The target, the protein component of ribonuclease P from Gammaproteobacteria, has the sequence: MSTEAFPKTARLLNARDYKPVFDHSRYKVSNKHFLFLATASQARRPRIGLVIAKKHIPKAVQRNRLKRALREAFRLHQANIPLIDIVVLARKDADKLPPVELRSMINKLIDDIITREARDTKEKDKKATRQQETLHK

The starting binder, a 119-residue nanobody, has the sequence: EVQLVESGGGLVQPGGSLRLSCAASGFDFGGSWMSWVRQAPGKGLEWVATISASSSYIDYVDSVKGRFTISRDNAKKSLYLQMNSLRAEDTAVYYCAKINPRRREFEYRGQGTLVTVSS

This is the structural model for those sequences.
């Protein structure tokens, strides 16, 4: 089995998994076609959940194509993703993107989430260092 | 097998410029965070610069800010370091590195390319 497999443990499976992301999203990244919401994961790994509504993407074959593209991008990048749960909401016309553009867009949104967490961690590290310096001086 | 091959090093006078290149293969370069690190003679590794997969995050060690520019071309699976206003203290072997942004650790690095800044 490939180390890049997409196991069940990488998925948000039920309302209990999705609710904290909707209620307590810490990072929000979006564009014309997608909204990514993220919060700290309750698991010891990053996870992804997908919300691809019929009202935005009417054809089932297109919804499945989007799901596959999103899961593939997540699977390929999961080693770099911090311990967060991500919910992806597809917006209108996301199914009309060419495959190369879709993949590029998804990869950029994943990278933007990672970047936001990296910046947040950098700010916390700066504050912790300053507090330690004050206590030891 | 992951491969990172640095090139573009050489001998240059202080104040001069060099552009380093790194050719990557064997992994998803476009999804990977990349860094340049360097090792001066007799010294340990020093982090120089980091660039995120989409180039939306870029950071430098203070000593090179304003002089060095990290960039990438994901279509060519290539990482670059433009080094301007070079100084003697920039003399080092420069390594291209794939990093894990979650753990902030180097996963792989190349063989290096030597940059010598001397009169």
């Amino acid at each position: 089995m490939s180390t890049e497999a997409f196991p069940k443990t990488a998925r948000l499976l039920n309302a209990r998994d999705y609710k904290p992301v909707f209620d307590h999203s810490r990072y929000k990244v979006s564009n014309k076609h997608f909204l990514f919401l993220a919060t700290a994961s309750q698991a010891r790994r990053p996870r992804i959940g997908l919300v691809i509504a019929k009202k935005h993407i009417p054809k089932a074959v297109q919804r499945n194509r989007l799901k596959r593209a999103l899961r593939e991008a997540f699977r390929l990048h999961q080693a770099n993703i911090p311990l967060i749960d991500i919910v992806v909401l597809a917006r209108k016309d996301a199914d009309k993107l060419p495959p190369v553009e879709l993949r590029s867009m998804i990869n950029k949104l994943i990278d933007d989430i990672i970047t936001r967490e990296a910046r947040d961690t950098k700010e916390k590290d700066k504050k912790a260092t300053r507090q330690q310096e004050t206590l030891h001086k | 097998e992951v491969q990172l091959v640095e090139s573009g090093g050489g001998l240059v006078q202080p104040g001069g410029s060099l552009r380093l290149s790194c050719a990557a293969s064997g992994f998803d370069f476009g999804g990977s965070w990349m860094s340049w690190v360097r090792q001066a003679p007799g010294k340990g590794l020093e982090w120089v610069a980091t660039i995120s997969a989409s180039s939306s995050y870029i950071d430098y060690v203070d000593s090179v800010k304003g002089r060095f520019t990290i960039s990438r071309d994901n279509a060519k699976k290539s990482l670059y370091l433009q080094m301007n206003s070079l100084r003697a203290e920039d003399t080092a072997v420069y390594y291209c590195a794939k990093i894990n942004p979650r753990r902030r650790e180097f996963e792989y690095r190349g063989q290096g390319t030597l940059v010598t800044v001397s009169s």

The site comprises a helical face running from N107 to K122, and a neighbouring helix end and loop from L76 to L83. Numbering is sequential along each chain, with no antibody scheme, and names such as D111 belong to the target unless marked as the binder's. At the start, small CDR2 residues gather around D111, binder W33 in CDR1 rests on I114 and T115, and CDR3 meets the loop around N80. All structures and binding outcomes are computed, and none is measured.

The first variant changes S to I at position 55, a CDR2 serine with no steady target contact. The prediction flags the edit as possibly neutral for affinity. The variant cannot be placed reliably, but a position with no contact plausibly has little to lose. The starting design remains the current lead.

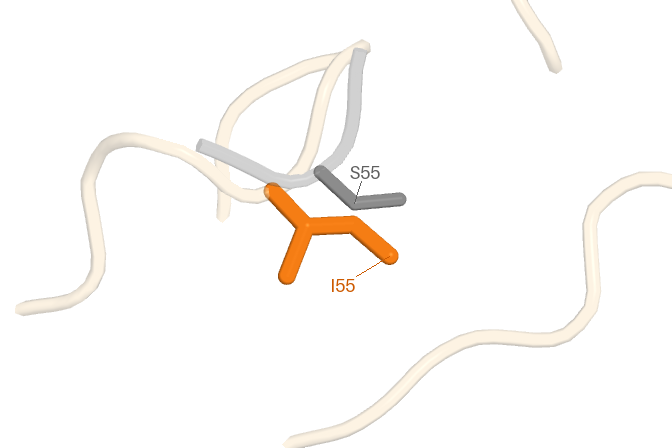
S to I at position 55, with the old side chain gray and the new orange; target residues, blue elsewhere, are too distant to be drawn. Here and below, any dashes link polar atoms that lie close in one sampled model; some don't hold up in repeat predictions, and the text doesn't count them.

The next variant combines S to N at position 54 with R to L at position 104. The serine lies against K108 and hydrogen-bonds to D111 through backbone and side chain, while the CDR3 arginine grazes A118 and T121. Affinity is estimated to be lower than that of the current lead. No dependable pose emerges. Asparagine may fit D111 less well than a short hydroxyl, although either edit could be responsible.

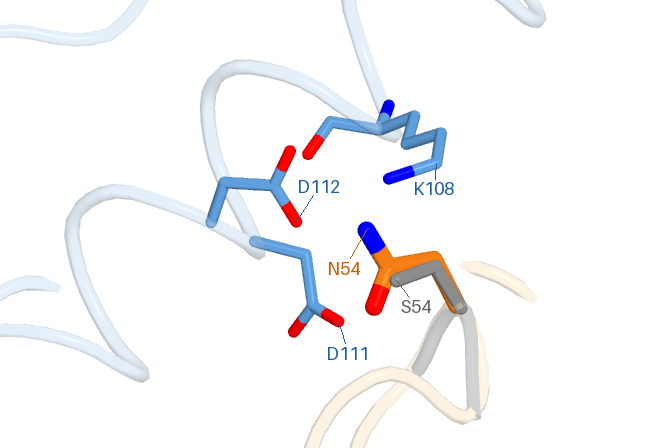
S to N at position 54, laid onto the earlier pose beside target K108, D111 and D112.

Changing S to H at both positions 52 and 54 replaces two hydrogen-bond partners of D111. Against the current lead, this variant loses on predicted affinity. Its placement is uncertain, but two rings probably crowd a carboxylate that serines can approach closely.

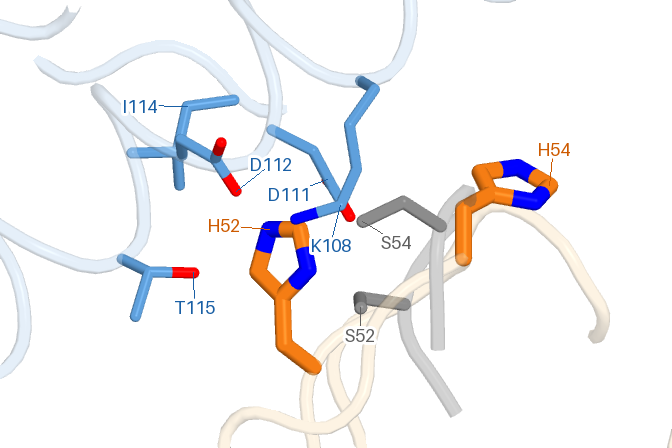
S to H at positions 52 and 54, with target K108, D111, D112, I114 and T115.

A to S at position 53 comes with S to A at position 56. The alanine's backbone bonds to D111, while the serine bonds to D112 and T115 and, through its backbone, R119. As a result of these edits, modelled affinity is lost. The pose is unresolved, and removal of the hydroxyl at position 56 is one plausible cause.

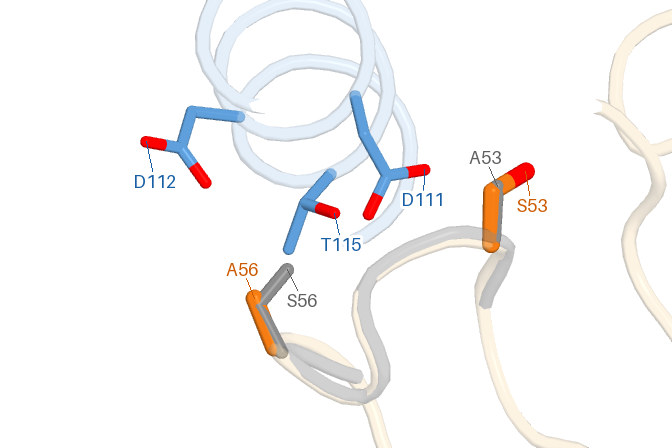
A to S at position 53 and S to A at position 56, with target D111, D112 and T115.

A to K at position 53 puts a positive charge where alanine rests on D111. The edit appears detrimental to predicted binding. No reliable pose results, but lysine's length may cost more in this compact loop than attraction to the aspartate repays.

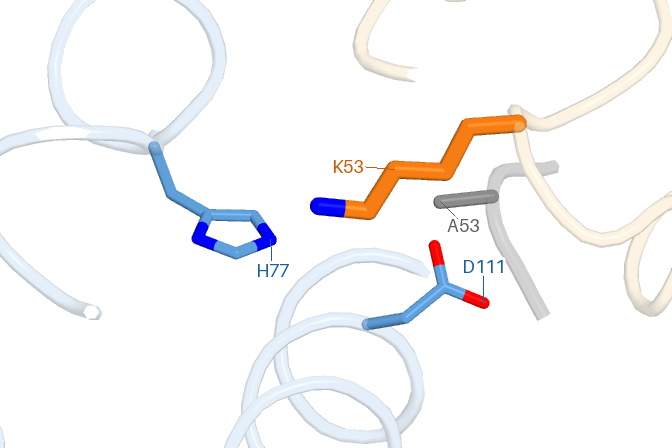
A to K at position 53, with target H77 and D111.

G to Y at position 31 is paired with S to T at position 54. The CDR1 glycine only brushes H77 and N80, and the serine engages K108 and D111. The prediction flags a possible large gain in affinity, and the variant becomes the current lead. In a shifted pose, tyrosine lies against L76, H77 and N107 and hydrogen-bonds to N107, while its backbone bonds to N80. Threonine keeps the serine's contacts, and binder S56 loses its bond to T115. The newly covered surface suggests that the ring helps, although the edits are not separated.

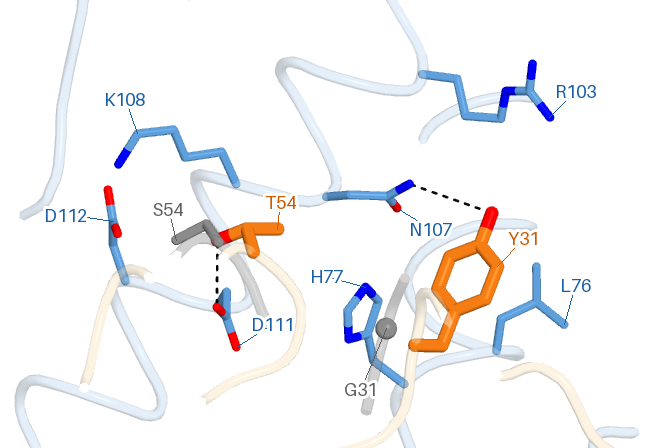
G to Y at position 31 and S to T at position 54, with target residues including L76, H77, N107 and D111.

Y to W at position 31 enlarges the ring on L76, H77 and N107, while S to G at position 55 trims a residue that skims D111. Affinity is estimated to fall below that of the current lead. Tryptophan keeps the packing and reaches A73, and binder R102 gains a bond to the A79 backbone, but the hydrogen bond to N107 disappears. That bond may outweigh extra surface, or glycine may loosen CDR2.

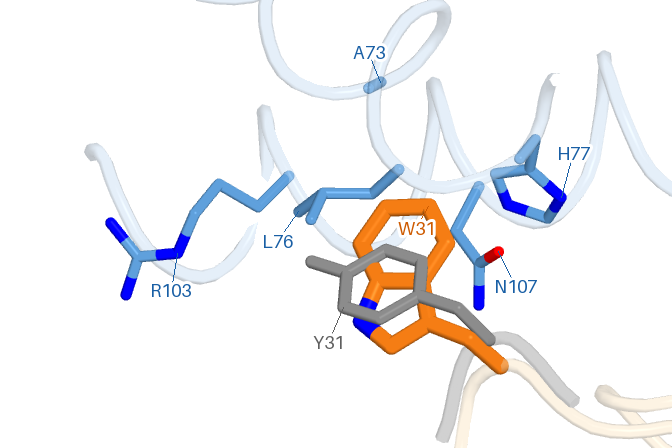
Y to W at position 31, with target A73, L76, H77, R103 and N107.

W to Y at position 33 replaces an indole that bonds to D111 and covers I114, T115 and A118. Against the current lead, the variant loses on computed affinity. Tyrosine touches only N80 and I114, and CDR3 gives up contacts with A79 and I81. The smaller ring seems unable to span the helical face in the same way.

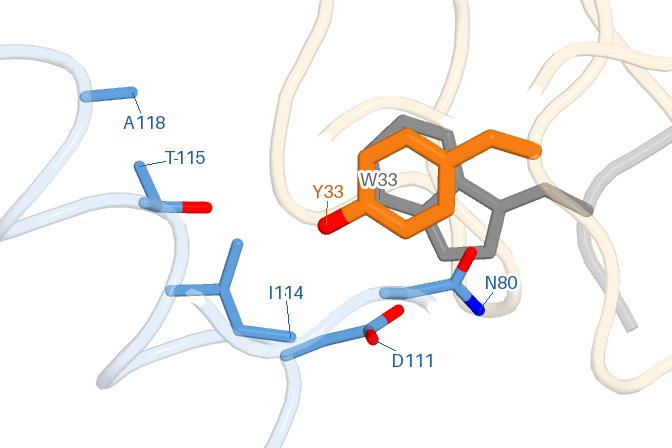
W to Y at position 33, with target N80, D111, I114, T115 and A118.

S to K at position 56 accompanies R to V at position 102. The serine bonds to D112 and, through its backbone, R119; the arginine lies along I81 and P82 and bonds to the I81 backbone. With these edits, much predicted affinity is lost. No trustworthy pose is found. Valine's side chain cannot donate a hydrogen bond, and lysine may sit poorly near K108 and R119, so both loops could suffer.

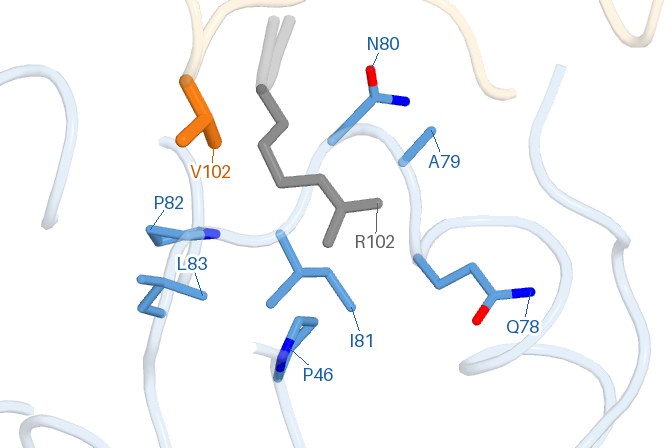
R to V at position 102, with target P46 and Q78 to L83.

A to G at position 53 removes the methyl from a residue whose backbone bonds to D111. The edit appears inconsequential for predicted binding and is not kept. Glycine only grazes D111, so the contacts do not explain the tie. Taken with the lysine result, it suggests that smallness matters more than the methyl itself.

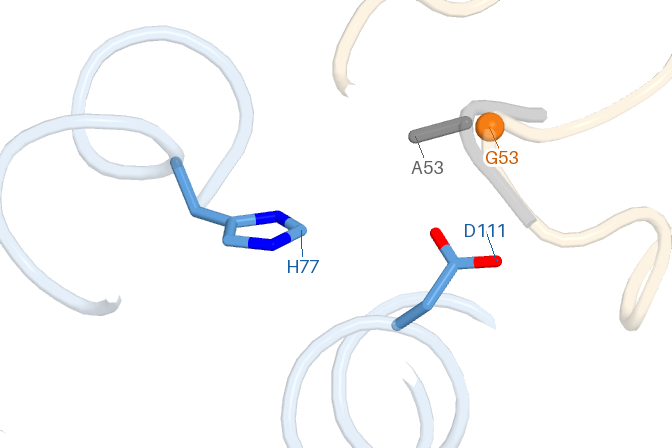
A to G at position 53, with target H77 and D111.

P to L at position 101 alters a CDR3 residue resting on N80 and I114. The prediction flags little likely change in affinity, and the current lead stands. Leucine leaves I114 but adds a backbone bond to N80. Binder R102 gains a bond to the Q78 backbone as binder N100 loses one to A79, so gains and losses may cancel.

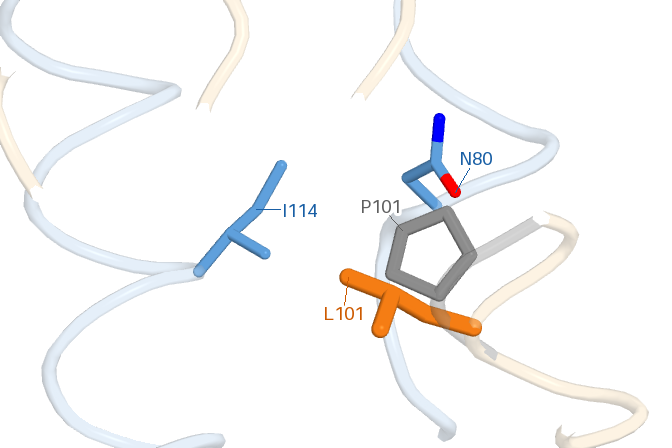
P to L at position 101, with target N80 and I114.

I to Y at position 99 changes a CDR3 residue that scarcely reaches N80. Affinity is estimated to be higher than that of the current lead, and the edit is carried forward. Tyrosine only brushes N80 and L135, which hardly explains the gain. Binder R102 now rests on N80, hinting at an indirect effect on loop shape.

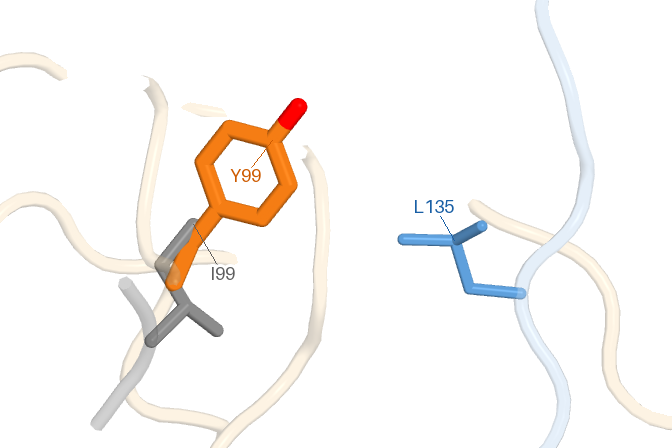
I to Y at position 99, with target L135.

P to Y at position 101 is combined with E to Y at position 105. The proline contacts N80 and I114, and the glutamate forms a salt bridge with K137. The variant wins on predicted affinity and replaces the current lead. Binder Y101 covers N80, P82, I114 and A118, bonding to E117 and, through its backbone, N80; binder Y105 has no lasting contact. Elsewhere, binder W33 trades T115 and A118 for N80, binder S56 gains bonds to K108 and D111, and binder N100 loses its bond to A79. A ring bridging loop and helix is a plausible source of the gain, but position 105 may contribute.

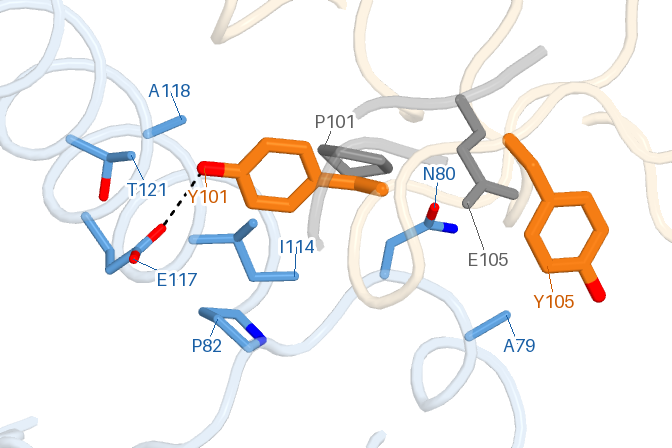
P to Y at position 101 and E to Y at position 105, with target residues including N80, P82, I114, E117 and A118.

S to T at position 52 and Y to L at position 99 alter a hydrogen-bond partner of D111 and a faint contact with N80, respectively. As a result, computed affinity drops sharply. Both contacts persist and binder Y108 reaches H136, but binder S56 loses its backbone bond to D111 and its packing on D111 and T115. The added methyl may displace CDR2, while leucine may undo the tyrosine's benefit.

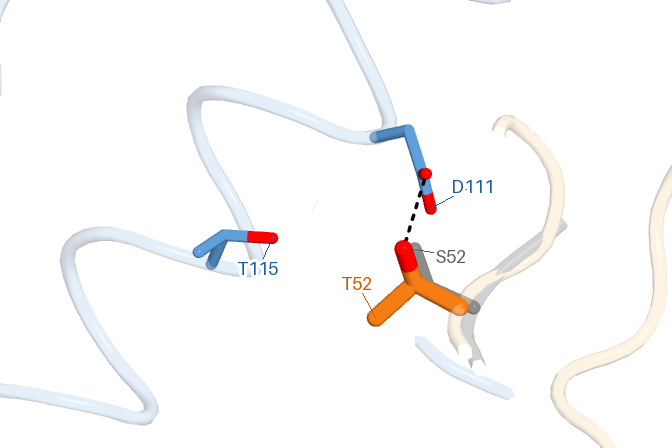
S to T at position 52, with target D111 and T115.

S to R at position 52 replaces the same partner of D111, alongside N to M at position 100, which rests on A79. The pair appears strongly detrimental to predicted binding. Without a credible pose the cause is uncertain, but arginine is probably too large here despite its complementary charge, and methionine may disturb CDR3.

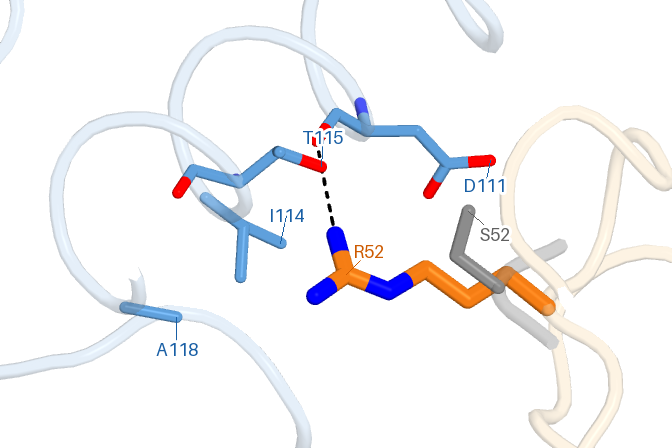
S to R at position 52, with target D111, I114, T115 and A118.

T to S at position 54 and S to T at position 55 swap two neighbours, the first engaging K108 and D111, the second just reaching D111. The prediction flags a possible affinity loss. Both positions keep their contacts, but binder S56 loses a hydrogen bond to D111. The placement of the branched residue may therefore tune the loop's shape.

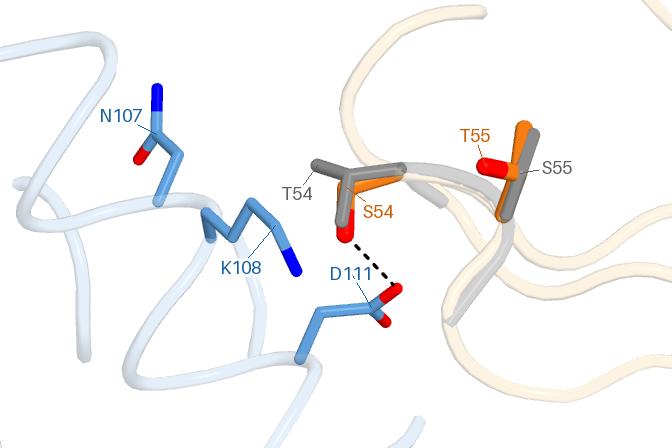
T to S at position 54 and S to T at position 55, with target N107, K108 and D111.

N to G at position 100 removes the side chain lying against A79. Affinity is estimated to be lower than that of the current lead. Glycine hardly meets A79, and the pose shifts: binder W33 gains contacts with N80, T115 and A118, while binder S56 loses contacts with D111 and T115. Asparagine may help hold an orientation that seats CDR2.

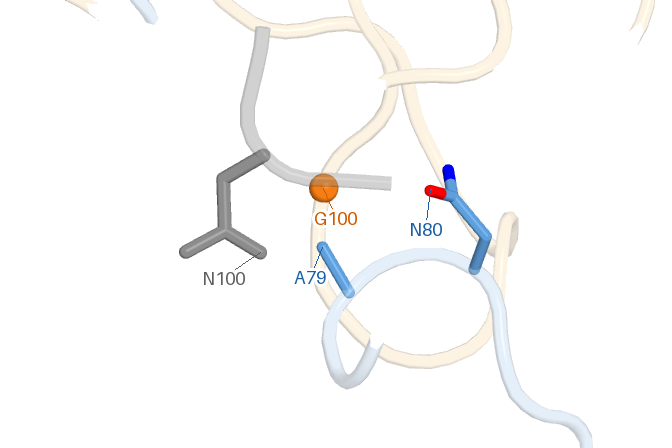
N to G at position 100, with target A79 and N80.

The best design overall carries tyrosine at positions 31, 99, 101 and 105 and threonine at position 54. It has a confidently modelled interface and is predicted to bind far better than the start. Its sequence is: EVQLVESGGGLVQPGGSLRLSCAASGFDFGYSWMSWVRQAPGKGLEWVATISATSSYIDYVDSVKGRFTISRDNAKKSLYLQMNSLRAEDTAVYYCAKYNYRRRYFEYRGQGTLVTVSS

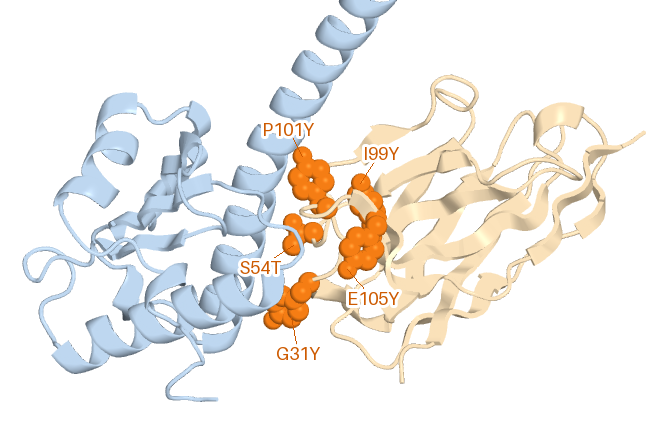
The final complex, with the target pale blue, the binder pale orange and side chains that differ from the start as orange spheres.

Against this target, the predictions favor a compact, hydroxyl-rich CDR2 around D111, with serine at positions 52 and 56, threonine at 54, and alanine or glycine at 53. Binder Y57 and D59 extend this contact along the helix to R119 and K122. Aromatics cover the adjoining surface: tyrosine at position 31 on L76, H77 and N107, tryptophan at 33 on N80 and I114, and tyrosine at 101 between P82 and E117. Binder N100 and R102 hold the loop from A79 to I81, perhaps supported by tyrosine at position 99. Several of these preferences rest on paired edits. Within that limit, the predictions argue against bulky residues at positions 52 to 54 and 56, even positively charged ones, and against shrinking the side chains at positions 33, 100 and 102.